Mutating a nanobody against an IclR-ED domain-containing protein

The target was an IclR-ED domain-containing protein from Actinomycetes, possibly a single domain of it.

Target sequence: MPAHCTSTGKALLAMLTDDELHLLYPDERLIQLTPHSLGTRTELLDAVRTIRSRGFASSKEENEEGVASLAVALASTRSPRLAVNASLPLSRMSSATEQDILTRLVAAAEEIDHLLL

Starting nanobody, numbered sequentially along the chain: EVQLVESGGGLVQPGGSLRLSCVGSGRNFPIYPMGWYRQAPGQEPEFLARILVSGRTSYADSVKGRFTISRDLAKSTVYLQMDYLKPEDTAVYYCNAGGYVFTASAWGQGTQVTVSS

Predicted complex (target, then binder):
């Protein structure tokens, strides 16, 4: 599963520097699983910058048509790096549902990080 | 994306109490951990208290037992109850909506607290 096609993968990629992303993606063109997948490294860098700024990753049909997902990376000080995610049918994703899911994902990430110390 | 407005500062005698409020706006307010900081002239900002999305709280040693952070999610508001105030507590107080892992954060403009006899 290409990391740039999933919310979990993009959340983890956002933890890398732009230079590290250039090394992982040396070609400007990217493999797309659907017409909605990110198709260029330029698009991926823009998406990653948005993820860093707002604190979560999202995917609408980028991995599978009709599927939406959200992901939050853990603030772990230890390896391996992890993310928590939720997937649901795109038809069920509203602004209110998104906020509710994100609240639950962040709370879960906080609790997991607390347990890992 | 998140905007914060502090209020409740003012002049108070040593030993007195104040409650600061921080009203947030924006679609994703509930997904951000919230904190209080203060800065006196010529000093570095000082962390005071944090409340996580999960509800867990933490405090700086300098204010433990005197200050209490709380929140009312229905009103999109975070509070700092400050008891047993000392002249050393004189500062501008800021609230912060902090990113969990990333730099997704916002700061209020600050509210002045002055403790003098």

All structures and binding outcomes here were computed rather than measured, so however plausible, they remain predictions.

1. The nanobody's CDR2 received p.Leu52Phe, p.Ser54Gly and p.Arg56Tyr, and predicted binding was far weaker than at the start. Gly54 kept a backbone hydrogen bond to target Glu110 but lost serine's side-chain bonds to Glu110 and Glu111. Tyr56 gave up the salt bridge to Glu111, while Phe52 still lay against Glu110. Depriving this acidic helix of polar partners probably explained the drop.

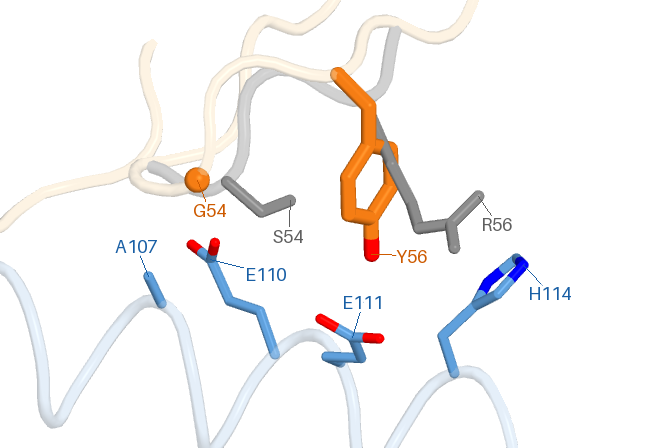
Mutations p.Ser54Gly and p.Arg56Tyr, with old side chains gray, new ones orange, and target Ala107, Glu110, Glu111 and His114 blue. Dashes in these pictures mark polar contacts in a single prediction; the text counts only contacts that most of the models share.

2. With p.Ile31Val, p.Ser54Glu and p.Phe102Tyr, the design ranked far lower than the start. It could not be placed reliably on the target. Glu54 may have been repelled by the two target glutamates that serine had bonded to, but its effect was not isolated.

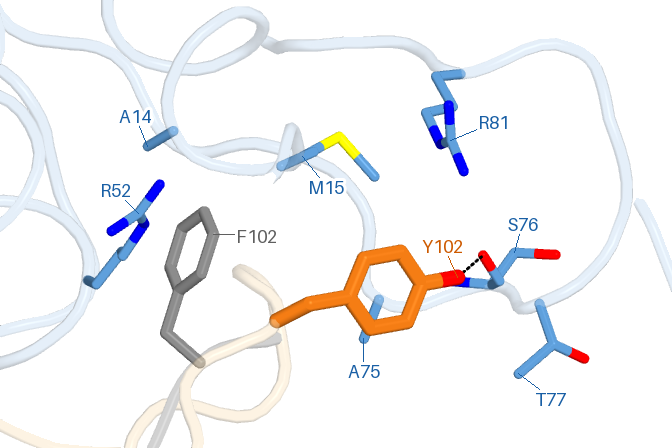
Mutation p.Phe102Tyr with target residues including Ala14, Met15 and Arg52.

3. The CDR3 mutations p.Tyr100Gly and p.Thr103Ser gave a poorer predicted binder. Tyr100 had spanned target loop residues Leu74 and Ala75 and the helix around Glu110, hydrogen-bonding to Asp113. The variant adopted another pose, with Ser103 bonded to target Ser95, possibly because glycine removed an anchor and loosened the loop.

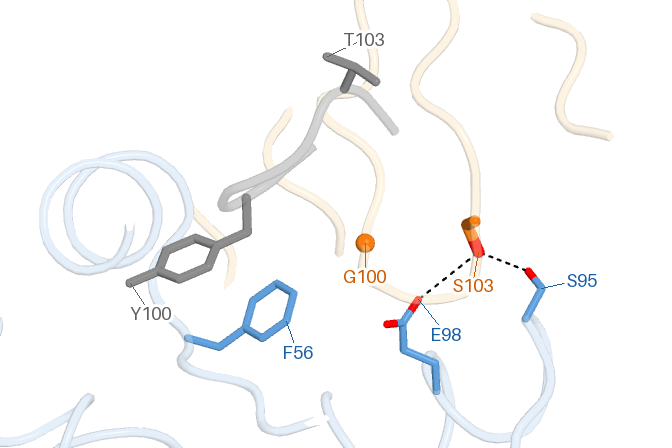
Mutations p.Tyr100Gly and p.Thr103Ser with target Phe56, Ser95 and Glu98, the old binder overlaid on the new pose.

4. This step combined p.Ile31Val, p.Gly98Arg and p.Tyr100Gly and was predicted to bind far worse. No dependable pose emerged. Binder Gly98 had made no steady contact, whereas Ile31 had rested on target Phe56 and Leu102. Trimming it along with Tyr100 may have weakened two contact patches at once.

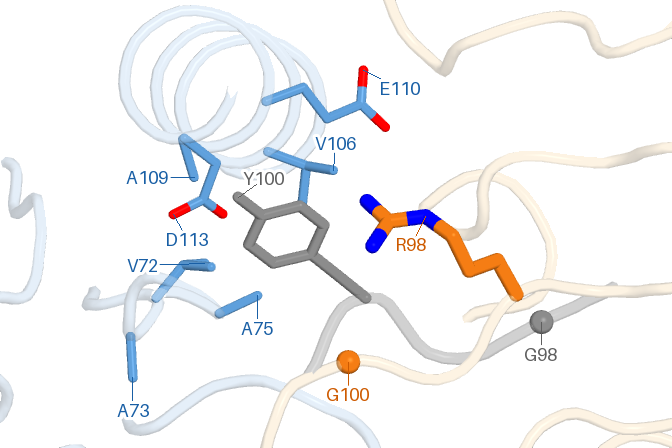
Mutations p.Tyr100Gly and p.Gly98Arg with target residues including Ala75, Glu110 and Asp113.

5. Predicted binding was much weaker with p.Pro30Arg, p.Tyr32Gln and p.Val53Leu. Binder Pro30 had touched target Gln99, Tyr32 had bonded to the backbone of target Arg54, and Val53 had nestled against the target helix from Thr103 to Glu110. Leucine may have been too long there, but the variant's pose was too uncertain to tell.

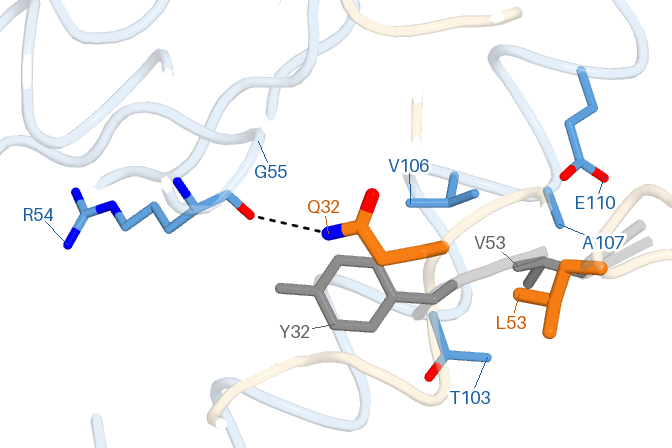
Mutations p.Val53Leu and p.Tyr32Gln with target residues including Arg54, Val106 and Glu110.

6. The pair p.Asn28Tyr and p.Ala104Leu produced a better predicted binder, which became the current lead. Both old side chains had only grazed the target. In CDR1, Tyr28 now lay against target Phe56, Glu98 and Leu102 and hydrogen-bonded to Glu98, while Leu104 in CDR3 reached target Arg54. Larger side chains apparently filled unused space, though neither could be credited alone.

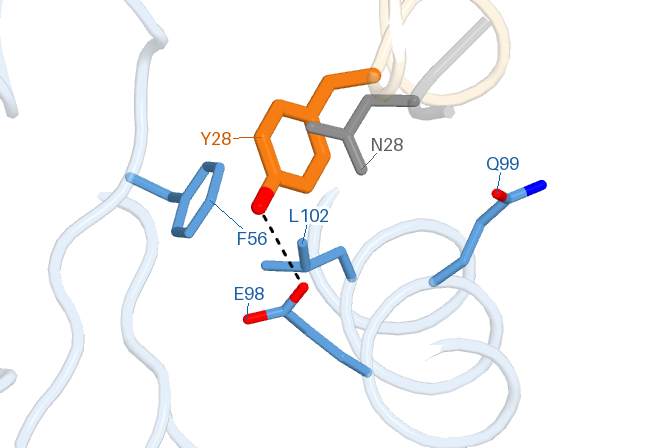
Mutation p.Asn28Tyr with target Phe56, Glu98, Gln99 and Leu102.

7. A variant carrying p.Ile31Tyr, p.Arg56His and p.Tyr100Arg ranked far lower than the current lead. Arg100 formed a salt bridge with target Asp113, but His56 lost the one with target Glu111. Tyr31 left target Phe56 and may have crowded binder Tyr28, which lost its hold on target Glu98 and Leu102.

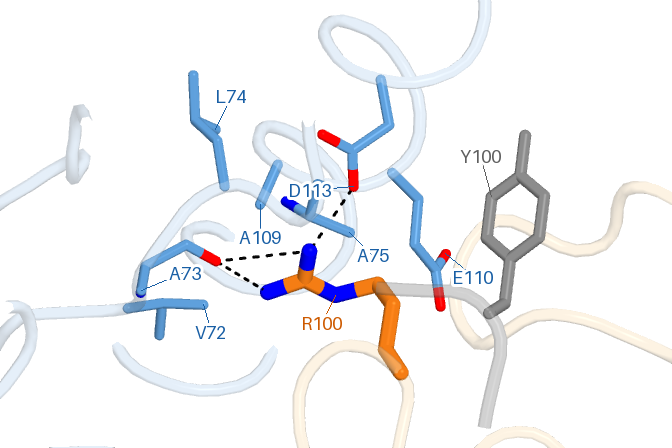
Mutation p.Tyr100Arg with target residues including Ala73, Glu110 and Asp113.

8. With p.Leu52Ile, p.Tyr100His and p.Leu104Lys, the nanobody was predicted to bind worse. Ile52 preserved the contact with target Glu110, but neither His100 nor Lys104 found a steady partner, and binder Tyr32 lost its bond to target Arg54. Lysine's positive charge probably suited that arginine's neighbourhood less than leucine had.

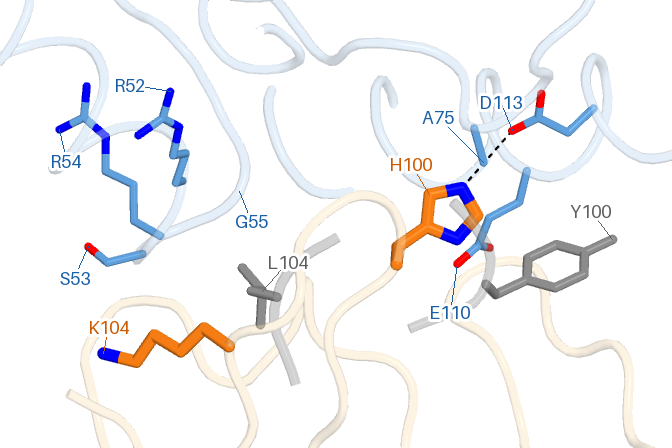
Mutations p.Tyr100His and p.Leu104Lys with target residues including Arg54, Glu110 and Asp113.

9. Introducing p.Pro33Ser and p.Phe102Tyr left predicted binding about the same, and neither was kept. In the current lead, Phe102 touched target Gly55 and Val106. Tyr102 settled among target Ala14, Met15, Ile51, Arg52 and Gly55 and hydrogen-bonded to the Ala11 backbone. Ser33 made no steady contact, and binder Tyr28 lost its packing against target Glu98, perhaps offsetting a gain.

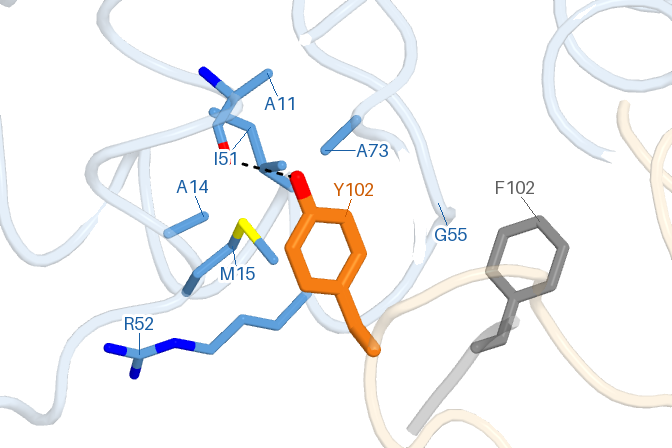
Mutation p.Phe102Tyr with target residues including Ala11, Met15 and Ile51, the old binder overlaid on the new pose.

10. The mutations p.Ile31Tyr, p.Arg56Asn and p.Leu104Tyr made a far poorer predicted binder. There was no trustworthy pose to inspect. As in step 7, a bulky ring at binder position 31 accompanied removal of the charge facing target Glu111, so either was a plausible cause.

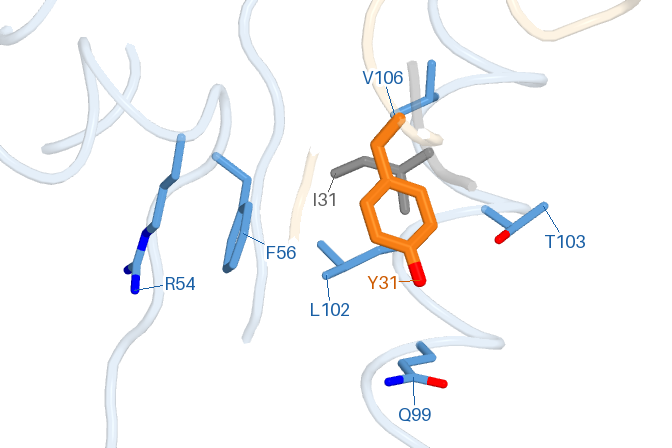
Mutation p.Ile31Tyr with target residues including Phe56, Gln99 and Leu102.

11. After p.Tyr28Pro, p.Pro30Val and p.Leu104Ser, predicted binding was far weaker. Pro28 met only target Gln99, Val30 merely brushed the surface, and Ser104 did not hold target Arg54. The contacts gained in step 6 were gone, which likely accounted for much of the decline.

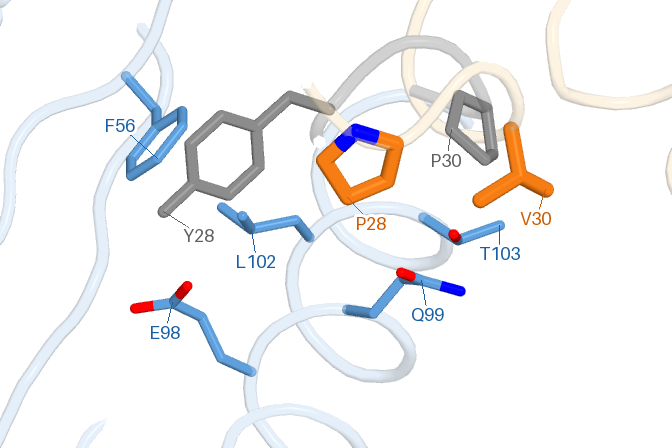
Mutations p.Tyr28Pro and p.Pro30Val with target residues including Phe56, Glu98 and Gln99.

12. A design with p.Pro30Trp and p.Phe102Tyr ranked about level with the current lead and was not carried forward. Tyr102 again filled the pocket by target Met15 and bonded to the Ala11 backbone. Despite its size, Trp30 only skimmed target Gln99 and Thr103, and binder Tyr28 again lost packing against target Glu98.

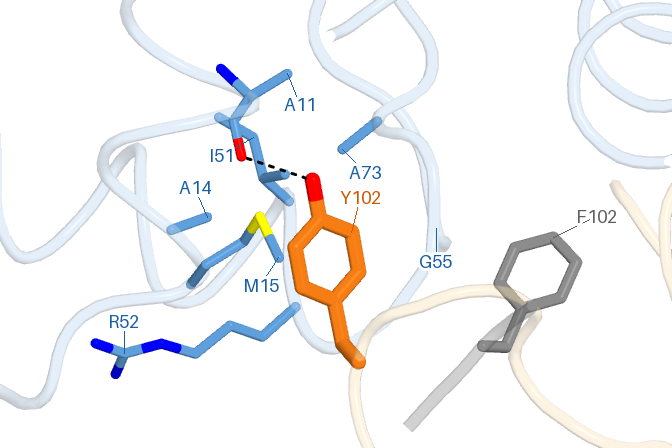
Mutation p.Phe102Tyr with target residues including Ala11, Ala14 and Arg52, the old binder overlaid on the new pose.

13. With p.Arg27Gly and p.Pro33Asp in CDR1, the design was predicted to bind much worse. Gly27 abolished a salt bridge to target Glu98, and Asp33 put a negative charge beside target Glu110. Both changes probably worsened the charge match with these acidic sites.

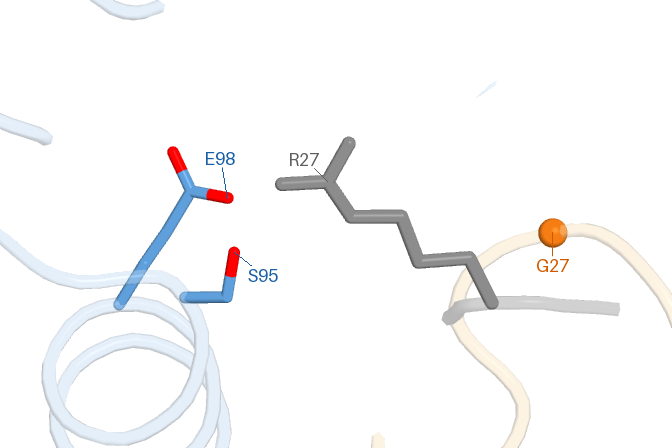
Mutation p.Arg27Gly with target Ser95 and Glu98.

14. The combination of p.Tyr32Thr, p.Leu52Arg and p.Arg56Leu ranked far lower. Its placement was unresolved. Leu56 could not form the salt bridge to target Glu111, and Thr32 was probably too short to reach target Arg54. Any attraction between Arg52 and target Glu110 evidently did not compensate.

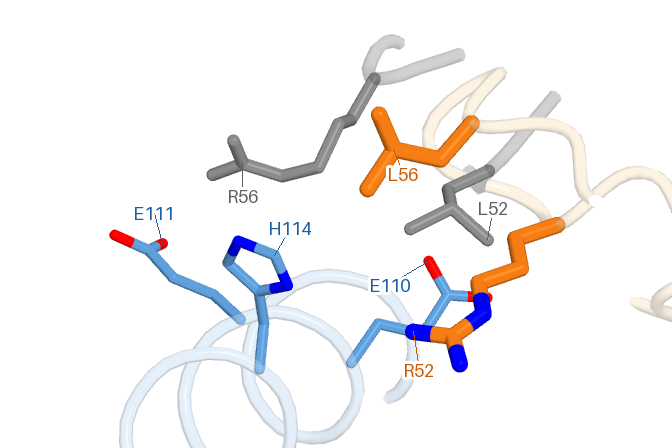
Mutations p.Leu52Arg and p.Arg56Leu with target Glu110, Glu111 and His114.

15. Predicted binding was stronger with p.Met34Val, p.Tyr100Lys and p.Phe102Tyr, and this design became the current lead. Tyr102 repeated its pocket contacts and its bond to target Ala11, and binder Leu104 also reached target Ser53. Val34 made no steady contact, while Lys100 gave up target Glu110 and Asp113 and only grazed Ala75. Since Tyr102 had brought no net gain in steps 9 and 12, the contacts did not fully explain this result.

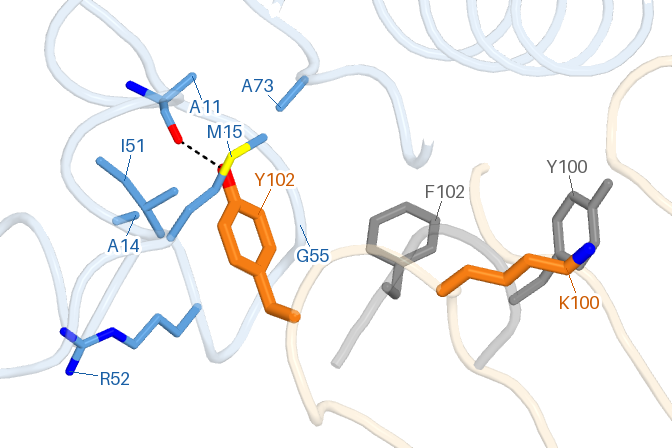
Mutations p.Phe102Tyr and p.Tyr100Lys with target residues including Ala11, Met15 and Ala73, the old binder overlaid on the new pose.

16. Applying p.Leu52Val, p.Ser54Met and p.Tyr102Arg gave a much poorer predicted binder. No pose was reliable. Methionine lacked serine's hydroxyl for target Glu110 and Glu111, and a charged Arg102 was probably ill suited to a largely nonpolar pocket bordered by target Arg52.

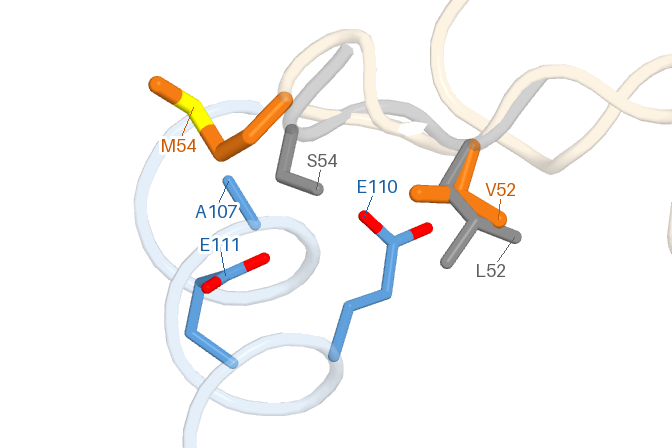
Mutations p.Ser54Met and p.Leu52Val with target Ala107, Glu110 and Glu111, the variant overlaid on the earlier pose.

17. With p.Ile31Val and p.Tyr102Phe, the design ranked lower than the current lead. Val31 kept target Leu102 but traded Phe56 for Thr103. Phe102 lost the bond to target Ala11 and retained only Gly55, suggesting that the hydroxyl had helped seat the ring. A new backbone bond between binder Thr103 and target Arg52 apparently fell short of making up the losses.

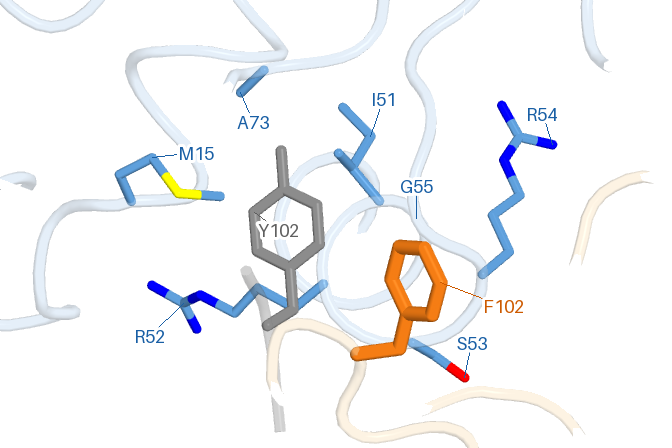
Mutation p.Tyr102Phe with target residues including Met15, Ile51, Arg52 and Gly55.

The best design came from step 15 and ranked far higher than the start. It carried p.Asn28Tyr, p.Met34Val, p.Tyr100Lys, p.Phe102Tyr and p.Ala104Leu, and its interface was predicted with confidence.

Final sequence: EVQLVESGGGLVQPGGSLRLSCVGSGRYFPIYPVGWYRQAPGQEPEFLARILVSGRTSYADSVKGRFTISRDLAKSTVYLQMDYLKPEDTAVYYCNAGGKVYTLSAWGQGTQVTVSS

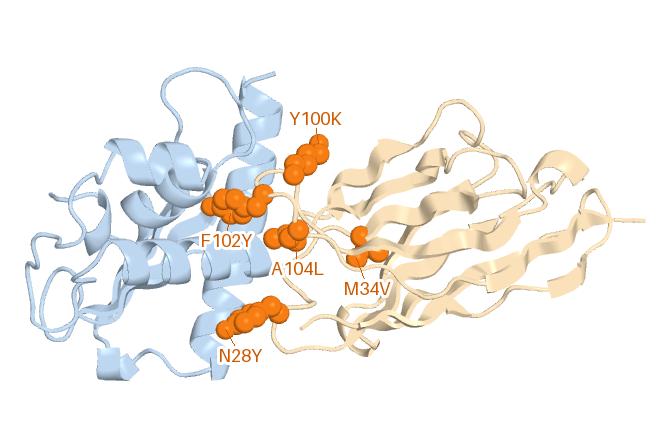
The final complex, with the target pale blue, the binder pale orange and side chains that differ from the start as orange spheres.

Because mutations always came in groups, the preferences at single positions were inferred. Along the target's acidic helix, the predictions favored positive charges and hydrogen-bond donors: binder Arg27 facing Glu98, Arg56 facing Glu111, and a small Ser54 bonding to Glu110 and Glu111, with compact Val53 alongside. Over target Phe56 and Leu102, they favored an aromatic Tyr28 and a branched, nonpolar Ile31. Binder Tyr32 and Leu104 covered target Arg54, while Val101 met target Met15, Ala73 and Ala75. Tyr102 offered a ring to the neighbouring pocket and a hydroxyl to target Ala11, although it ranked higher only together with Val34 and Lys100.

The predictions disfavored designs that removed Arg27 or Arg56, replaced Ser54 or Ile31, put acidic residues near target Glu110 and Glu111, or placed positive charges at binder positions 102 or 104. Position 100 accepted lysine in the best design, whereas variants with glycine there shifted pose or had no reliable one.